The starting design is a 126-residue nanobody that lays its long CDR3 loop and part of its framework against a bacterial target, a methylated-DNA-[protein]-cysteine S-methyltransferase DNA binding domain-containing protein.

Target sequence: MTKFQNTFDRAVWKIVSEIPRGRVMSYGDVARAAGYPRHARMVSKAISRSQETLPWYRVVRSDRTLAFEYGSDAYQKQQKLLKNEGVKIINKKVLSAESEKDKDLDEILWGPSDI

Starting nanobody: EVQLVESGGGLVQPGGSLRLSCAASGRTSSIDVMAWYRQAPGKGRELVAGIFSDGTTKPADSVKGRFTISRDNAKNTLYLQMNSLRPEDTAVYYCVAAKLFRGSFAYYVFKSFVYWGQGTLVTVSS

Predicted starting complex, target first:
């Protein structure tokens, strides 16, 4: 594992682990938040290299679609995990997030209070 | 990295007033939200009031009409004006600053970009 890959992976894992329950981020957003805005294509592999369980299912494509083939086991697993957190998928797309100005400040700062 | 230093706490009688200050230093240009939290003895930490960089404020219901949050951007200083103080306002008051990450779908706050001060004690007692 290269020095760059190790640093990149740790940054991605940190961001993904902090995605709140019931929220999703795009692969591009994860890369940008991790400090590597031009490395979105490497995010999925970084997530797969994690030995700790990450909320990988909270990461989706920028067009709001899931990255796996429709109907596959991985697609169905991700869809179920998202549904359990109250995330709705309509016409194969994850719904847009609510406006942050309409949310309680605690929710904005810390995410939903319960799992 | 952001450093926050609170001041202005102390002992005050019920019905009195105090003004808390929080001086921010370091990489403050990326801070999108600042807030006051408080923690009373034996209780959990609770939000008192927050302010966004656009000036929007959000006070907790328990302090509406009594406490006013404000920010002086030129001095990088957050304030909490506390009026009509009650014994139940007794707590350590913490200044908090956070960067909001603007994502494709929403804003996000990452714990790595949430900064806390050390707190200032406010005691409201006869």
């Amino acid at each position: 594992m290269t020095k760059f890959q190790n640093t990149f992976d740790r940054a991605v894992w940190k961001i993904v682990s902090e995605i709140p329950r019931g929220r999703v981020m795009s692969y591009g957003d994860v890369a940008r938040a991790a400090g590597y805005p031009r490395h979105a294509r490497m995010v999925s592999k970084a997530i797969s290299r994690s030995q700790e369980t990450l909320p990988w299912y909270r990461v989706v494509r920028s067009d709001r679609t899931l990255a796996f083939e429709y109907g596959s086991d991985a697609y169905q697993k991700q869809q179920k995990l998202l549904k359990n957190e109250g995330v709705k998928i309509i016409n194969k797309k994850v719904l847009s997030a609510e406006s942050e100005k309409d949310k309680d400040l605690d929710e904005i700062l810390w995410g939903p209070s319960d799992i | 990295e952001v450093q926050l230093v609170e001041s202005g706490g102390g002992l005050v009688q019920p019905g009195g007033s105090l003004r808390l200050s929080c001086a921010a230093s370091g990489r403050t240009s990326s801070i999108d939200v600042m807030a006051w939290y408080r923690q009373a003895p034996g209780k959990g930490r609770e939000l008192v009031a927050g302010i966004f960089s656009d000036g929007t404020t959000k006070p907790a219901d328990s302090v509406k009409g009594r406490f006013t949050i404000s920010r002086d951007n030129a001095k990088n200083t957050l304030y909490l004006q506390m009026n009509s103080l009650r014994p139940e306002d007794t707590a350590v008051y913490y200044c908090v600053a956070a960067k909001l990450f603007r994502g494709s779908f929403a804003y996000y706050v990452f714990k790595s970009f949430v900064y806390w001060g050390q707190g200032t004690l406010v005691t409201v007692s006869s």

Every structure and binding outcome here is computed rather than measured. Residues are numbered sequentially along each chain, not by an antibody scheme.

In CDR3, the binder's F101, F105, Y108 and F110 gather around target M25. The framework's Y37, L47 and W116 meet a helical stretch carrying target L105, D106, L109 and W110. Each round mutates the working design, the best so far, which at first is this nanobody.

The first round changes F to Y at position 101 and F to G at position 105. Binder F101 rests on target M25, D29, R32 and A33, while F105 nestles among target V24, M25, S26, V60, S62 and R64. Is binding preserved? No, it is predicted to fall sharply. No reliable binding arrangement emerges, and this pair alone cannot show how much each mutation costs.

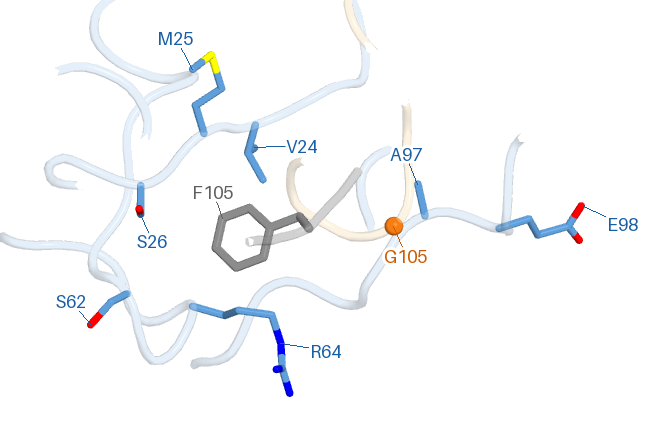
F to G at position 105 near target V24, M25, S26, S62 and R64, with the old side chain gray, the new orange and the target's residues blue. In every panel, a dashed line is a polar contact in that particular model; the description keeps to bonds found in a majority of the models.

Next come Y to S at position 107 and S to R at position 112. Binder Y107 touches target E100 and hydrogen-bonds through its backbone to target R23, while binder S112 bonds to target K14. Which way does predicted affinity move? Steeply downward. The binder cannot be placed with confidence. Lost aromatic packing could be responsible, as could a positive charge beside the target's lysine.

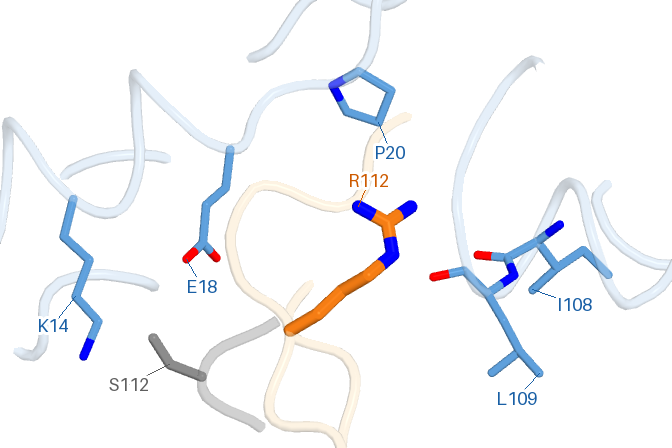
S to R at position 112, overlaid on the earlier pose, near target K14, E18 and P20.

Does F to G at position 105 alone, removing the ring between target M25, V60 and their neighbours, hurt binding? Yes, modelled binding weakens. The glycine holds no lasting contact, the binder shifts, and its F101 loses target M25, D29 and R32. The ring at 105 probably anchors the surrounding loop as well as itself.

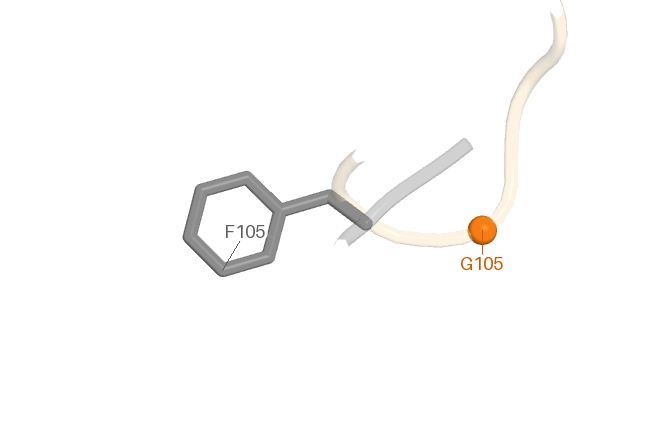
F to G at position 105, with the old binder overlaid on the variant's pose.

Now take F to L at position 52, where CDR2 touches target L105, with F to K at position 101, the ring against target M25 and R32. Is the pair favourable or unfavourable? Strongly unfavourable, by prediction. There is no dependable structure to inspect. Lysine may be a poor substitute for a flat ring beside arginine, but its effect is not separated from the leucine's.

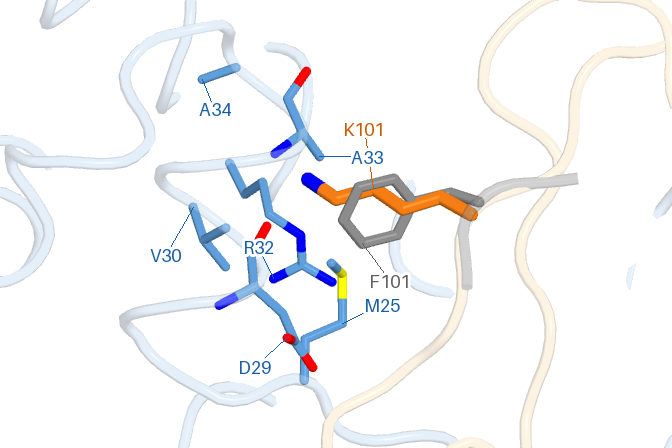
F to K at position 101, overlaid on the earlier pose, near target M25, D29, R32 and A33.

Binder S104 hydrogen-bonds to target D29 through both backbone and side chain, while A106 only grazes target R23 and E100. Would you call S to P at position 104 with A to G at position 106 favourable? No, predicted binding is far worse, and the binder's placement becomes uncertain. Proline has neither the backbone NH nor the hydroxyl that serine offers an aspartate, and glycine may also loosen the loop.

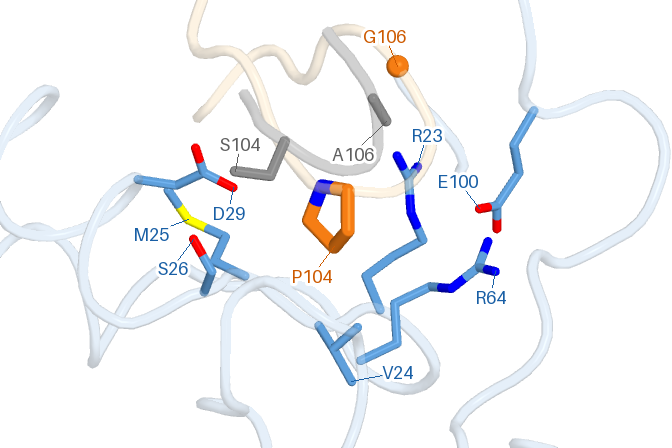
S to P at position 104 and A to G at position 106, near target R23, D29 and E100.

Binder G103 lies just within reach of target D29 and R32. Does binding survive G to R at position 103? It is predicted to be greatly reduced, with no trustworthy complex. A salt bridge to the aspartate looks plausible on paper, but the loop may need glycine's small size or backbone freedom.

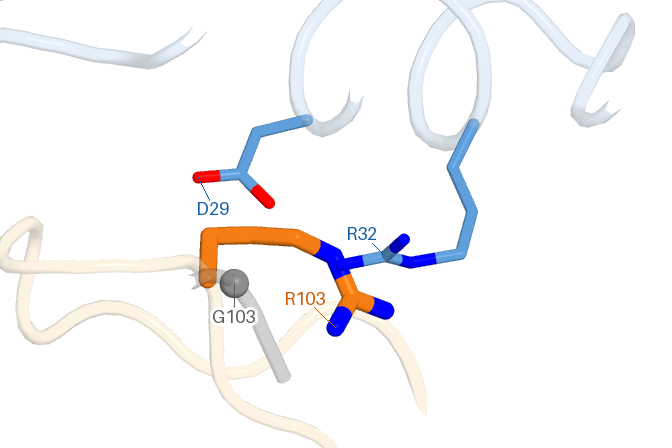
G to R at position 103, beside target D29 and R32.

On its own, F to Y at position 101 adds a hydroxyl to the ring lying on target M25, D29, R32 and A33. Where does computed affinity go? Downward. The tyrosine touches target A33 and hydrogen-bonds to its backbone, but gives up the rest of the packing. The new bond apparently does not repay that loss.

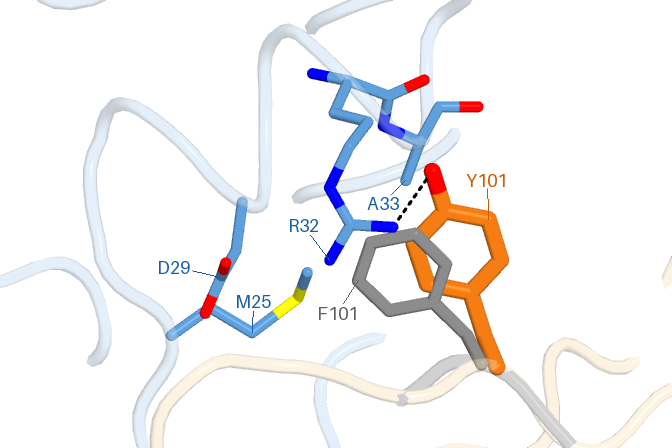
F to Y at position 101, with target M25, D29, R32 and A33.

Does G to W at position 103, placing a large ring where glycine skims target D29 and R32, harm binding? Yes, severely in the prediction. No convincing bound arrangement is found. Since an aromatic side chain fares as poorly as a charged one, charge alone is unlikely to be the trouble.

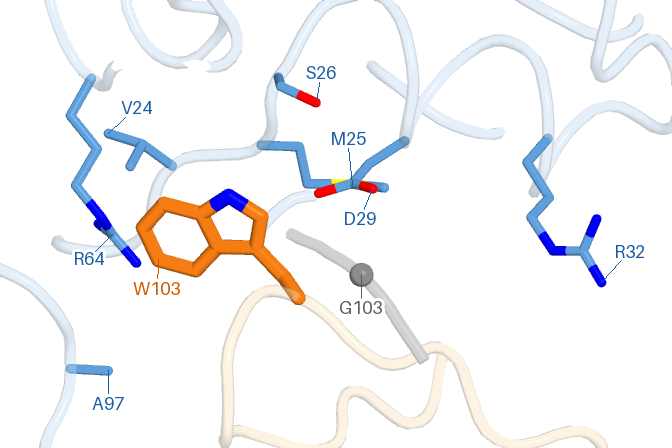
G to W at position 103, near target M25, S26, D29 and R32.

Consider G to S at position 103, a much smaller addition beside the same target D29 and R32. Is it favourable or unfavourable? Very unfavourable, as modelled. The serine touches target D29, but binder F105 trades target S62 for V94 and A97, and binder Y107 loses its backbone bond to target R23. Even a small side chain seems to reshape the loop, suggesting that its conformation depends on glycine.

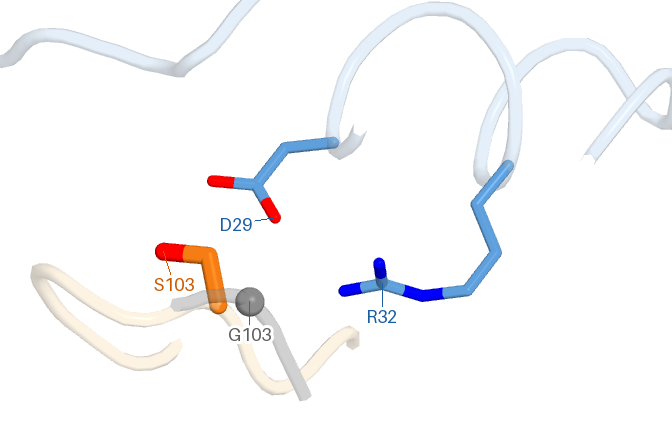
G to S at position 103, beside target D29 and R32.

Binder F110 sits against target I15, E18, M25 and A33. Could you say whether F to L at position 110 is favourable? Yes, predicted binding improves, and this variant replaces the start as the working design. Leucine keeps only target E18 and M25, but new hydrogen bonds join binder S104 to target S26 and the backbone of binder S112 to target E18. A smaller hydrophobic side chain may let the loop settle more closely.

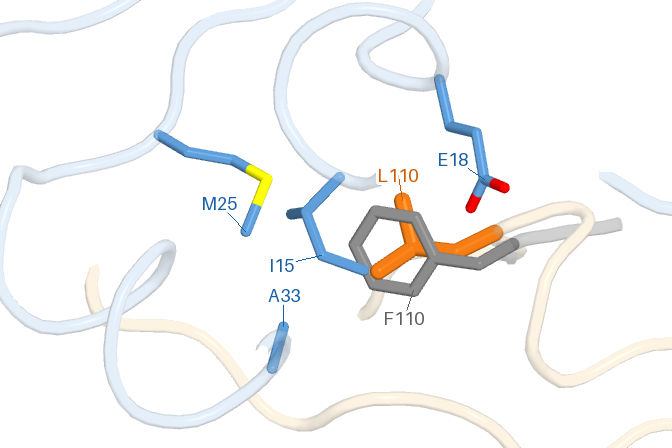
F to L at position 110, with target I15, E18, M25 and A33.

Binder F105 still occupies the pocket between target V24 to S26 and V60, S62 and R64. Is binding preserved with F to Y at position 105? No, it is expected to drop a long way. The tyrosine lies on target L95 instead, the binder moves, and its F101 and R102 both lose hold of target R32. The pocket probably cannot accommodate the hydroxyl.

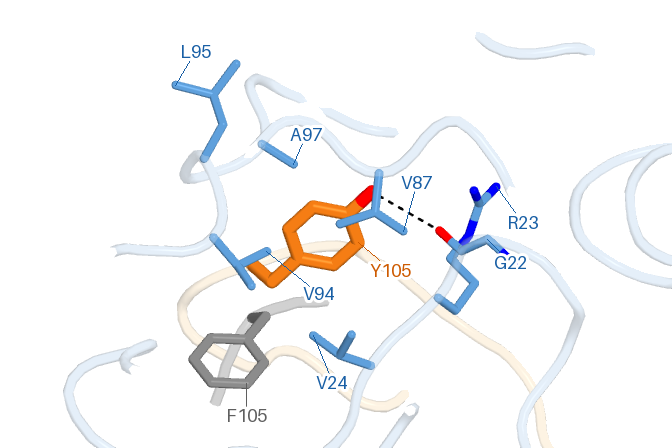
F to Y at position 105, near target R23, V24, V94, L95 and A97.

In the working design, S112 hydrogen-bonds to target E18 through backbone and side chain. Which direction does affinity take with S to M at position 112? Sharply downward, in the model. Methionine leans on target K14 and E18 without either bond, and binder K111 loses its packing against that glutamate. A small hydrogen-bond donor seems to suit this charged patch better than a greasy chain.

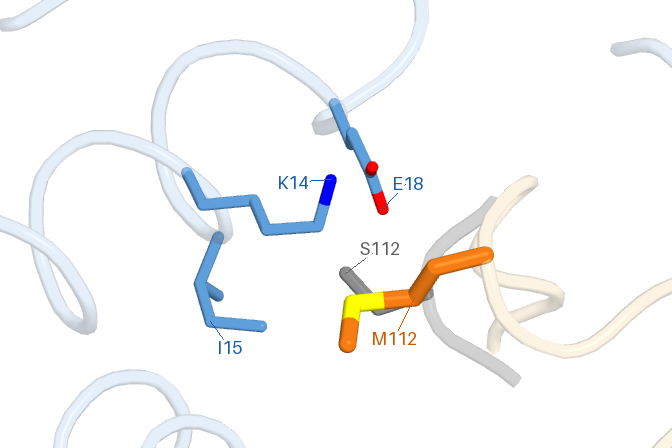
S to M at position 112, with target K14, I15 and E18.

Does F to E at position 101, replacing the ring over target M25, D29, R32 and A33, hurt binding? Yes, the predicted loss is large, and no reliable placement remains. Although glutamate could pair with the target's arginine, it likely sacrifices broad nonpolar contact while bringing a negative charge near the aspartate.

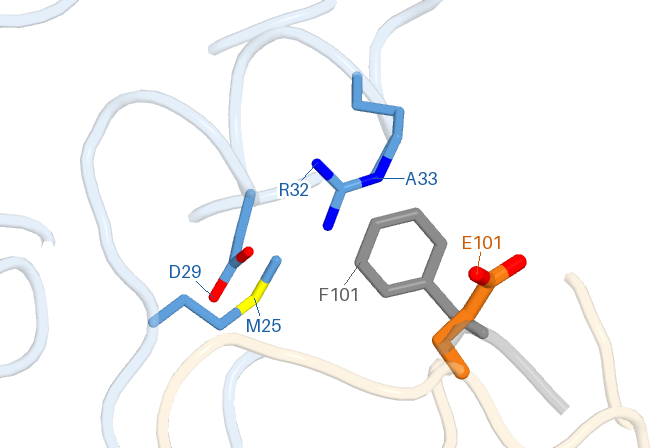
F to E at position 101, with target M25, D29, R32 and A33.

Another round combines V to W at position 33, where CDR1 brushes target L105 and L109, with F to R at position 105, in the pocket by target V60. Favourable or unfavourable? Heavily unfavourable for computed binding. The tryptophan reaches target L109, while the arginine leaves the pocket for a salt bridge with target E98. The binder shifts, and its F101 loses target D29 and R32. This resembles the single mutations at 105, though the tryptophan may contribute.

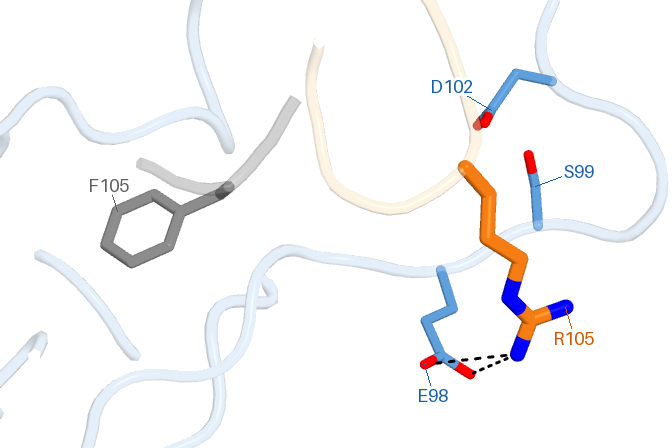
F to R at position 105, with the old binder overlaid on the variant's pose, near target E98, S99 and D102.

Binder Y108 covers target V24 and M25 and bonds to the V24 backbone, while binder V109 touches target I108. Would you judge Y to W at position 108 with V to W at position 109 favourable? No, predicted binding declines. Binder W108 now meets target R23 and E100, and W109 keeps target I108 while hydrogen-bonding to E100. However, binder Y107 loses its bond to target R23, and binder L110 parts from target E18. The combined bulk may displace the loop.

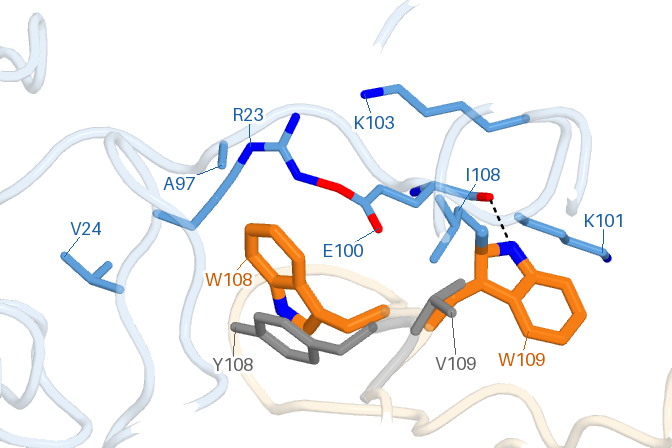
Y to W at position 108 and V to W at position 109, near target R23, V24, E100 and I108.

Binder V33 lightly touches target L105 and L109, and binder A98 has no consistent target contact. Is binding preserved with V to I at position 33 and A to V at position 98? Preserved and improved, by prediction, so both mutations join the working design. Binder V98 now meets target L109 and I33 just grazes target L105, although binder S104 loses its bond to target S26. Modest hydrophobic growth may fill space beside the helix, but neither mutation can be credited separately.

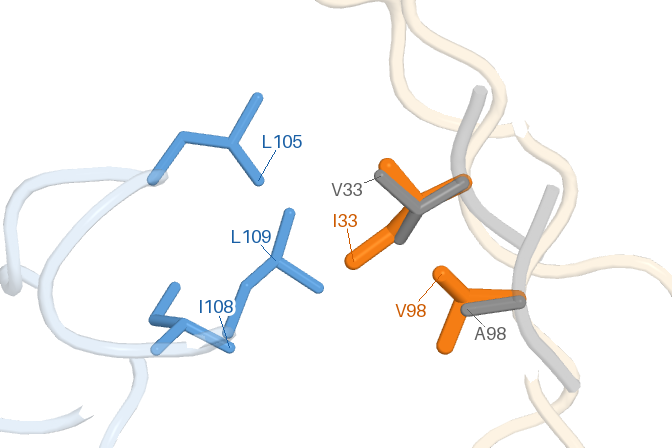
V to I at position 33 and A to V at position 98, with target L105, I108 and L109.

Take F to Y at position 105, the ring between target M25 and V60, with S to Y at position 112, the hydrogen-bond partner of target E18. Which way does expected affinity move? Far downward. The complex is too uncertain for its contacts to explain why, though earlier rounds suggest that both positions are sensitive.

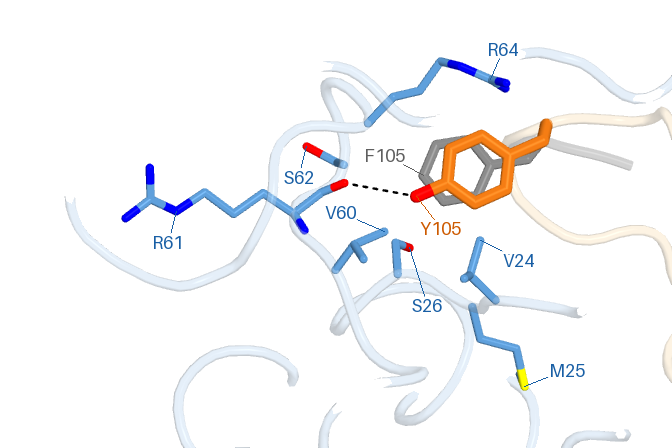
F to Y at position 105, near target V24, M25, S26, V60, S62 and R64.

The best design overall carries V to I at position 33, A to V at position 98 and F to L at position 110. It is predicted to bind far better than the start, with a confidently modelled interface.

Final nanobody: EVQLVESGGGLVQPGGSLRLSCAASGRTSSIDIMAWYRQAPGKGRELVAGIFSDGTTKPADSVKGRFTISRDNAKNTLYLQMNSLRPEDTAVYYCVAVKLFRGSFAYYVLKSFVYWGQGTLVTVSS

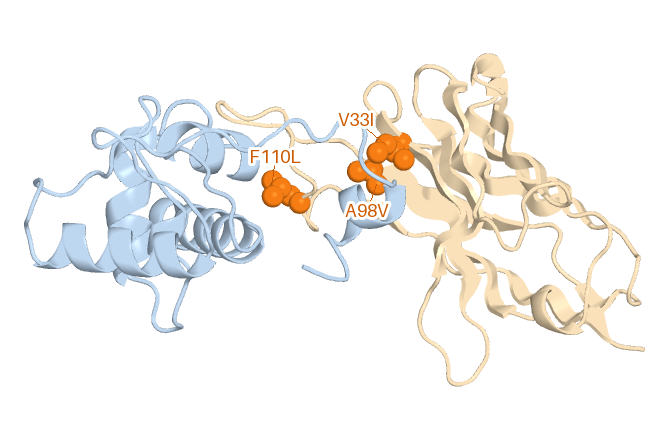
The whole final complex, with the target pale blue, the binder pale orange and the side chains that differ from the start as orange spheres.

Against this target, the predictions favour a CDR3 anchored by phenylalanines: binder F101 across target M25, D29, R32 and A33, and binder F105 in the pocket lined by target V24 to S26, V60, S62 and R64. Between them, they favour glycine at 103. Small hydrogen-bond donors suit the acidic residues, with binder S112 facing target E18 and binder S104 facing target D29, though 104 is only varied in a pair. Binder Y107 and Y108 hold target R23 to M25, while framework Y37, L47 and W116 cover the helix from target L105 to W110.

The predicted gains come from modest hydrophobic adjustments around those anchors: leucine at binder position 110, and isoleucine at 33 together with valine at 98. The predictions argue against adding a hydroxyl or charge at 101 or 105, removing the ring at 105, giving 103 a side chain, enlarging 112, or crowding 108 and 109 with a pair of tryptophans.